Designing a nanobody against toxin HicA

The target was toxin HicA, with the sequence: MDKKEIINKLTNNNKNIKYSYFCNIIESFGFVCKRQRGSHRIYSRIGISELINIQNVNGEVKPYQVKQFLYLVNKYNLEE

The starting nanobody, numbered sequentially along its chain, was: DVQLVESGGGLVQPGGSLRLSCAASGDISNTINTGWYRQAPGKQRELVATIFKDGYTSYADSVKGRFTISRDNAKNTVYLQMNSLRPEDTAVYYCNALIILSDDSVRDYWGQGTLVTVSS

All structures and binding outcomes described here were computed, and none was measured.

The first variant put arginine in place of Tyr56, a residue in the binder's CDR2 loop that hydrogen-bonded to target Arg35 and lay against target Ile42. The predicted hold on the target loosened greatly, and no reliable binding pose emerged. A positive charge beside target Arg35 and Arg37 was probably repelled, and the ring's packing surface was gone too.

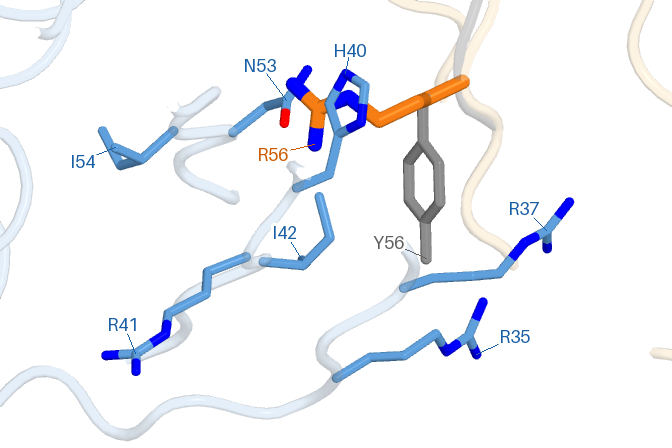
Arginine (orange) in place of binder Tyr56 (gray), overlaid on the earlier pose, with target residues including Arg35, Arg37 and Ile42 in blue. Only one of the repeated predictions is pictured each time, with dashes for its possible hydrogen bonds; the description keeps to bonds found in a majority of the models.

Lysine was next tried in place of Ile32, in CDR1, which rested against target Tyr64 and Gln68. Predicted engagement fell far below that of the starting design, and the binder could not be placed with confidence. This patch of target helix seemed to need a compact nonpolar partner, since covering a lysine's charge is costly.

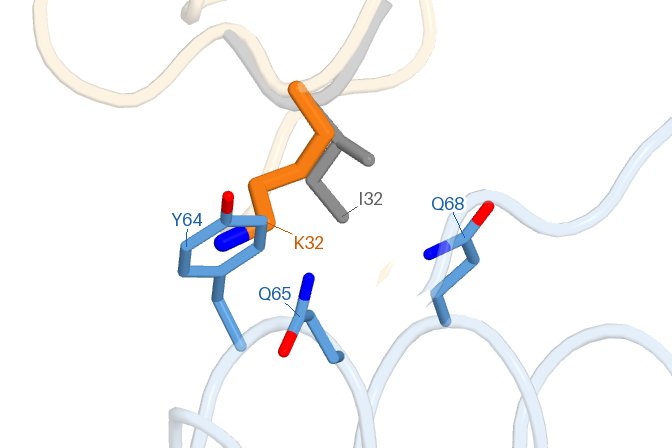
Lysine in place of binder Ile32, overlaid on the earlier pose beside target Tyr64, Gln65 and Gln68.

Another variant had isoleucine in place of Phe52, a CDR2 residue in contact with target Asn53. It was predicted to perform worse than the starting design. Its pose was uncertain, but the smaller, branched side chain may have covered the target strand less well than a flat ring.

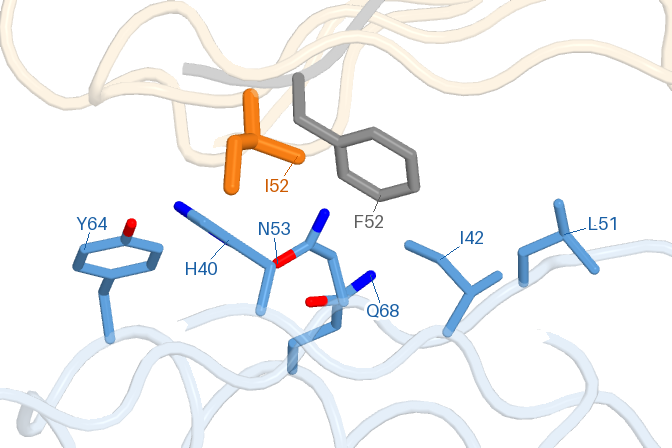
Isoleucine in place of binder Phe52, with target residues including Ile42, Leu51 and Asn53.

Asparagine went in place of Asp54, the CDR2 residue that hydrogen-bonded to target His40 and Asn53. This variant was expected to bind far less tightly than the starting design, and it had no dependable pose. Because the two side chains are nearly the same size, the loss pointed to the carboxylate's charge or its paired hydrogen-bond acceptors.

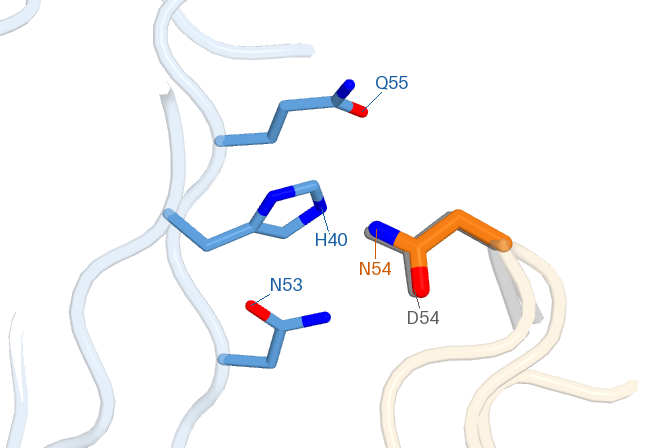
Asparagine in place of binder Asp54, overlaid on the earlier pose beside target His40, Asn53 and Gln55.

Valine was tried in place of Thr57, a CDR2 residue with no lasting target contact. On its own, the mutation appeared neutral for predicted binding, and the starting design was retained. Valine made no steady contact either. The hydrogen bond from binder Tyr56 to target Arg35 disappeared, suggesting that this bond contributed little.

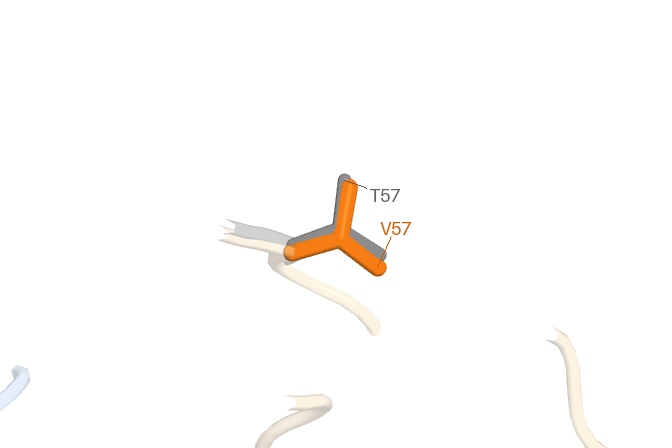
Valine in place of binder Thr57, with no target residue near enough to be drawn.

One variant combined threonine in place of Phe52 with two CDR3 mutations, aspartate in place of Val106 and isoleucine in place of Asp108. Phe52 had touched target Asn53, Val106 had lain against target Lys67 and Tyr71, and Asp108 had hydrogen-bonded to that tyrosine and formed a salt bridge with target Lys75. The modelled hold loosened sharply, leaving no trustworthy pose. Loss of the ring, the nonpolar contact or the salt bridge could each have contributed.

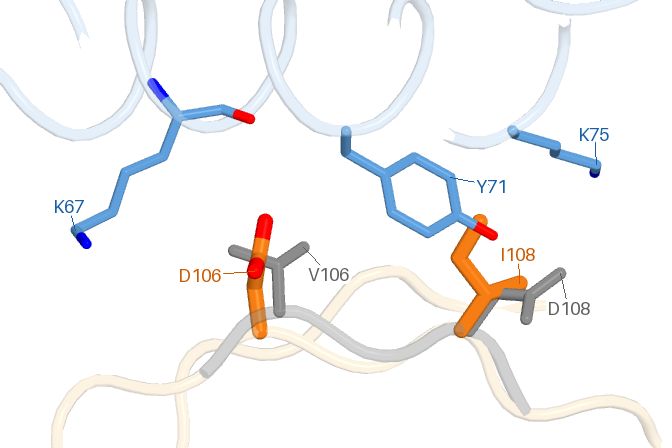
Aspartate in place of binder Val106 and isoleucine in place of Asp108, overlaid on the earlier pose beside target Lys67, Tyr71 and Lys75.

Still on the starting design, glutamate went in place of Asp108, the partner of target Tyr71 and Lys75. Predicted engagement improved, and this became the best design so far. Glutamate kept both the hydrogen bond and the salt bridge, although it came near the like charge of target Glu50. Its extra methylene may have allowed those bonds a better geometry.

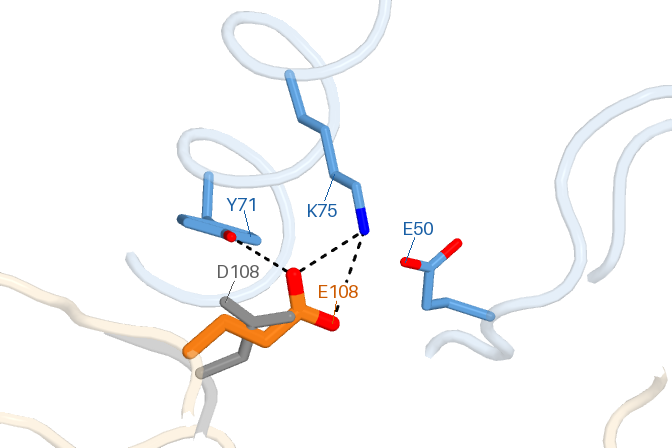
Glutamate in place of binder Asp108, with target Glu50, Tyr71 and Lys75.

With Glu108 carried forward, phenylalanine went in place of Tyr56, which hydrogen-bonded to target Arg35 and touched target His40 and Ile42. The variant performed on par with the best design so far in the predictions and was not kept. The ring lay against target Arg35, Arg37, His40 and Ile42, and the backbone of binder Thr57 gained a hydrogen bond to Arg35. The hydroxyl therefore seemed dispensable.

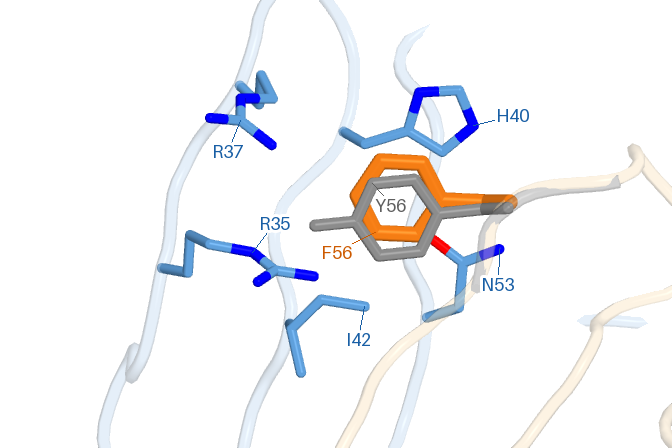
Phenylalanine in place of binder Tyr56, with target residues including Arg35, Arg37, His40 and Ile42.

Tyrosine was then put in place of Leu98, a CDR3 residue resting on target Tyr71. The variant was expected to bind less tightly than the best design so far. Tyrosine kept that contact and also touched and hydrogen-bonded to target Glu50, so the contacts alone did not explain the decline.

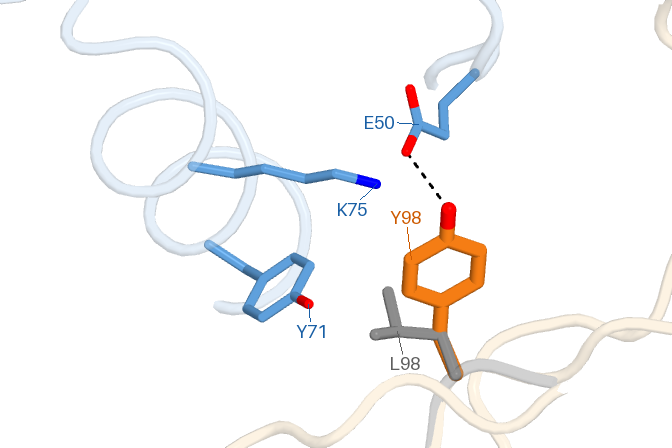
Tyrosine in place of binder Leu98, with target Glu50, Tyr71 and Lys75.

Asparagine in place of Asp54 was tried again, now alongside binder Glu108, where the aspartate still bonded to target His40 and Asn53. The mutation appeared to disfavor predicted binding strongly, and again no pose was convincing. The gain in CDR3 evidently could not make up for losing this carboxylate.

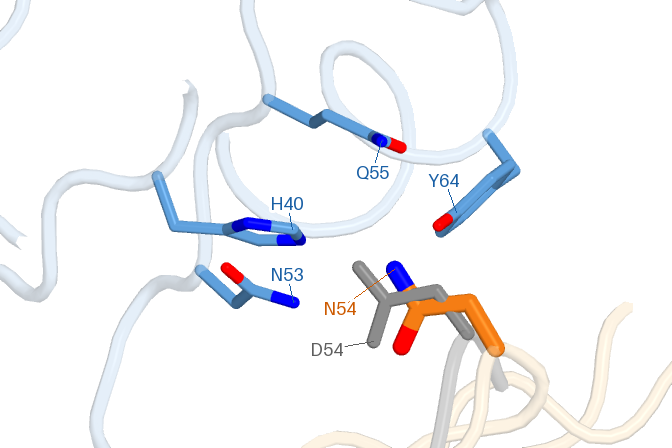
Asparagine in place of binder Asp54, overlaid on the earlier pose beside target His40, Asn53, Gln55 and Tyr64.

Three CDR2 mutations came together: arginine in place of Lys53, phenylalanine in place of Tyr56 and alanine in place of Ser58. Lys53 had rested on target Tyr64, Tyr56 had contacted target Arg35, His40 and Ile42, and Ser58 had grazed target Leu51. The predicted hold tightened, and all three entered the best design so far.

Arg53 stayed on target Tyr64, Phe56 lay against target Arg35, His40, Ile42 and Asn53, and Ala58 still only brushed target Leu51. Phenylalanine alone had been neutral, so the gain probably involved one or both of the other mutations, though neither was isolated.

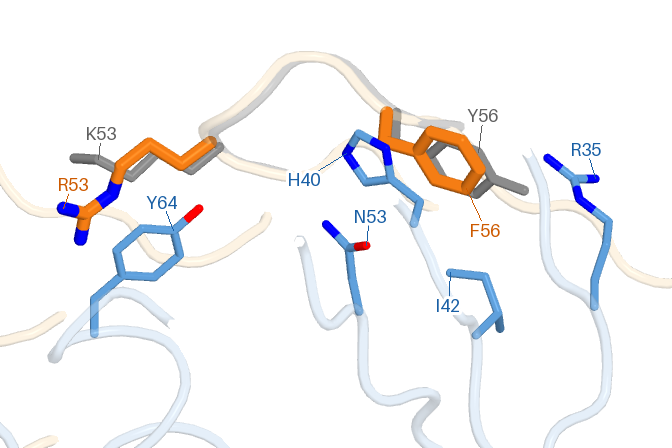
Phenylalanine in place of binder Tyr56 and arginine in place of Lys53, with target Arg35, His40, Ile42, Asn53 and Tyr64.

Next came tryptophan in place of Phe52, whose ring touched target Asn53. Computed engagement improved over the best design so far, and the mutation was carried forward. Trp52 spread across target Ile42, Leu51, Ile52 and Asn53 and hydrogen-bonded to target Gln68. The indole probably suited this site because it could cover a largely nonpolar surface while offering its NH to the neighboring helix.

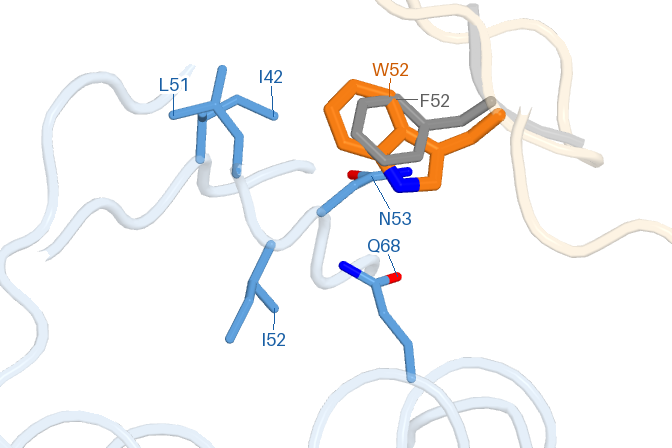
Tryptophan in place of binder Phe52, with target Ile42, Leu51, Ile52, Asn53 and Gln68.

Arginine was put in place of Asp54, which remained hydrogen-bonded to target His40 and Asn53. The variant was predicted to perform far worse than the best design so far, and its position on the target was unresolved. A long, positive hydrogen-bond donor presumably could not stand in for a short, negative acceptor.

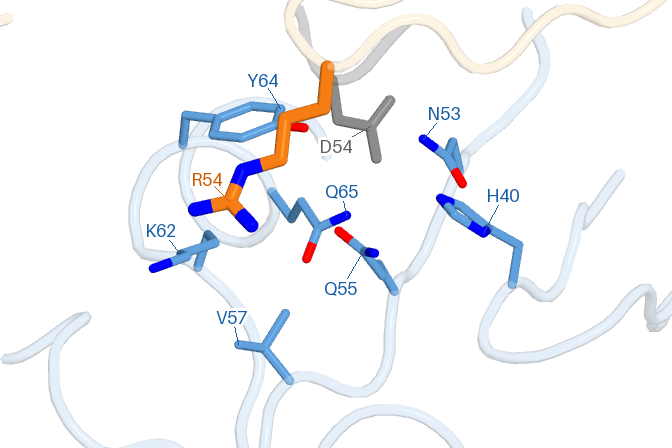
Arginine in place of binder Asp54, overlaid on the earlier pose among target residues including His40, Asn53 and Lys62.

Phenylalanine went in place of Tyr59, a CDR2 residue that only skimmed target Lys34. The variant was expected to bind about as well as the best design so far and was not adopted. Phenylalanine made the same marginal contact, so the hydroxyl seemed to matter little at this edge of the interface.

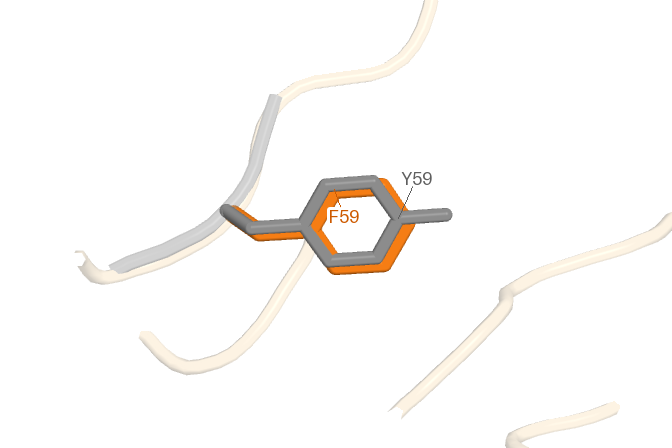
Phenylalanine in place of binder Tyr59, with no target residue near enough to be drawn.

Tyrosine was returned in place of Phe56, which now lay against target His40, Ile42 and Asn53. Taken alone, the reversal appeared neutral for modelled binding, and Phe56 stayed. Tyrosine kept those contacts and also touched target Arg35, supporting the view that the ring mattered more than the hydroxyl.

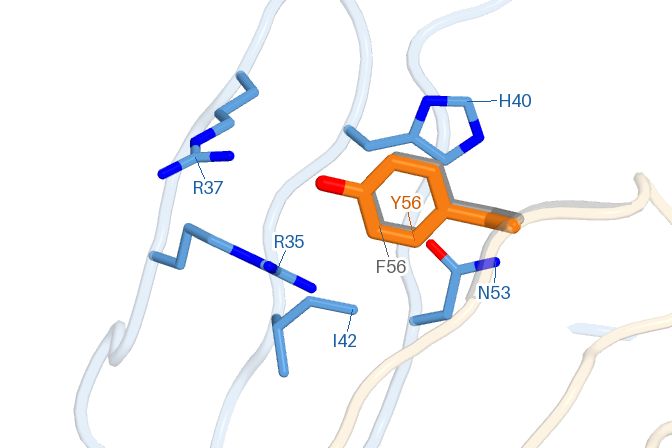
Tyrosine in place of binder Phe56, with target residues including Arg35, His40, Ile42 and Asn53.

Tyrosine was also tried in place of Val106, which sat against target Lys67 and Tyr71. The predicted hold became far looser than in the best design so far. The ring kept both contacts and hydrogen-bonded to the backbone of target Lys67. Elsewhere, binder Ala58 reached target Ile42, and binder Asp61 formed a salt bridge with target Lys34. However, binder Ile100 left target Tyr64, and binder Asp104 lost its backbone hydrogen bond to target Lys67. The bulky ring may have displaced CDR3, costing more than the new contacts repaid.

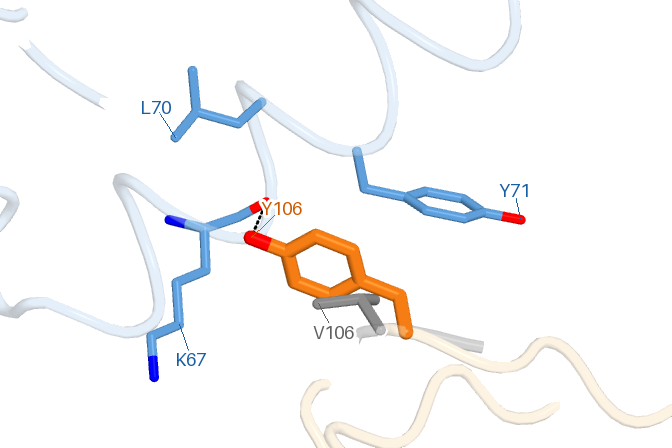
Tyrosine in place of binder Val106, with target Lys67, Leu70 and Tyr71.

Another variant had valine in place of Asp54, the hydrogen-bonding partner of target His40 and Asn53. Predicted engagement dropped far below that of the best design so far, with no credible pose. Valine's side chain cannot form hydrogen bonds. Together with asparagine and arginine, it suggested a specific need for the carboxylate.

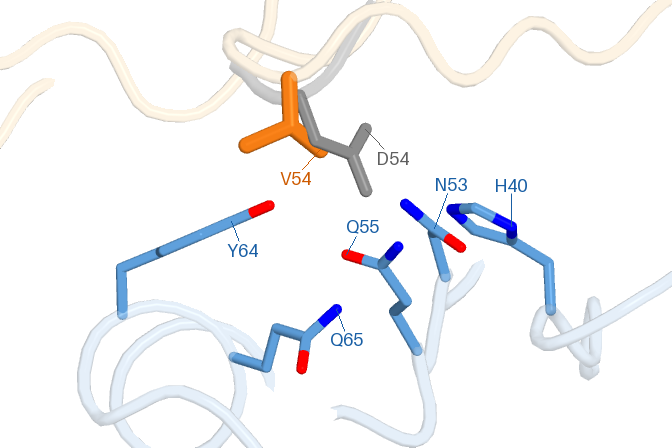
Valine in place of binder Asp54, overlaid on the earlier pose among target residues including His40, Asn53 and Gln55.

A further variant combined phenylalanine in place of Trp52, glycine in place of Phe56 and aspartate in place of Glu108. Trp52 had covered target Ile42, Leu51, Ile52 and Asn53 and bonded to target Gln68. Phe56 had touched target His40, Ile42 and Asn53, and Glu108 had bonded to target Tyr71 and Lys75. The variant was expected to bind far less tightly than the best design so far.

Phe52 kept the packing but lacked the hydrogen bond, Gly56 made no stable contact, and Asp108 retained both partners. Binder Asp54 gained packing against target His40 and Gln55, while binder Asp104 lost its backbone bond to target Lys67. Undoing two favorable mutations and removing a ring could all have contributed.

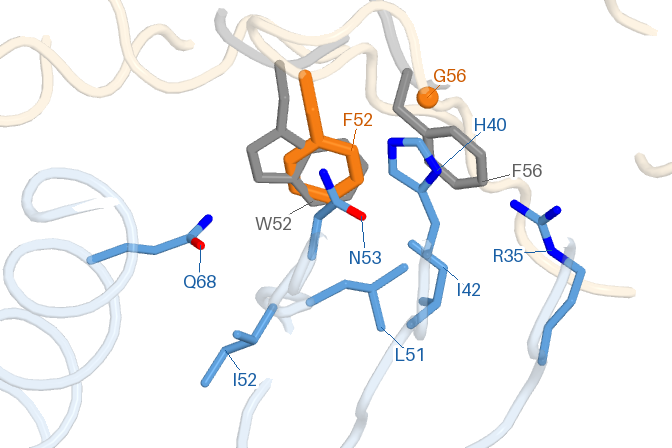
Phenylalanine in place of binder Trp52 and glycine in place of Phe56, with target residues including His40, Ile42, Leu51, Asn53 and Gln68.

The best design overall carried Trp52, Arg53, Phe56, Ala58 and Glu108. It had a confidently modelled interface and was predicted to bind far better than the starting design. Its sequence was: DVQLVESGGGLVQPGGSLRLSCAASGDISNTINTGWYRQAPGKQRELVATIWRDGFTAYADSVKGRFTISRDNAKNTVYLQMNSLRPEDTAVYYCNALIILSDDSVREYWGQGTLVTVSS

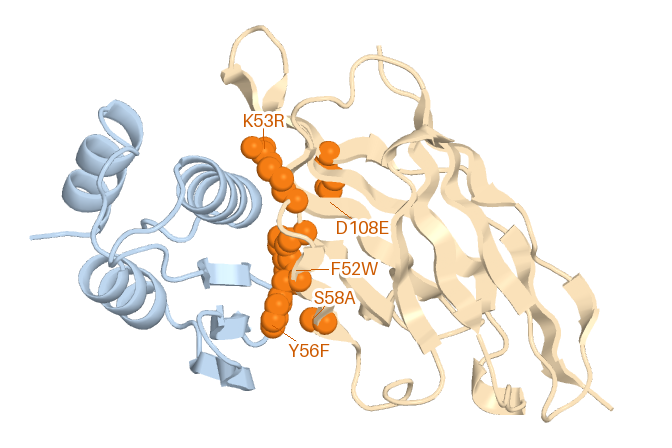
The whole final complex, with the target pale blue, the binder pale orange and the side chains that differ from the start as orange spheres.

Against the strands of HicA, the predictions favored a CDR2 with aspartate at position 54 bonding to target His40 and Asn53, tryptophan at 52 spanning the nonpolar patch and reaching target Gln68, and either phenylalanine or tyrosine at 56. Binder Arg53 and Ala58 were favored only as part of a combination. Along the target helix from Tyr64 to Tyr71, they favored aliphatic side chains at binder positions 32, 98 and 106, with glutamate at 108 pairing with target Tyr71 and Lys75. Binder Leu47, Ile100 and Asp104 also contacted the target but were never varied.

The predictions argued against replacing binder Asp54, placing a positive charge at 32 or 56, giving up the ring at 52, or enlarging 98 or 106 to tyrosine, even where that added a hydrogen bond.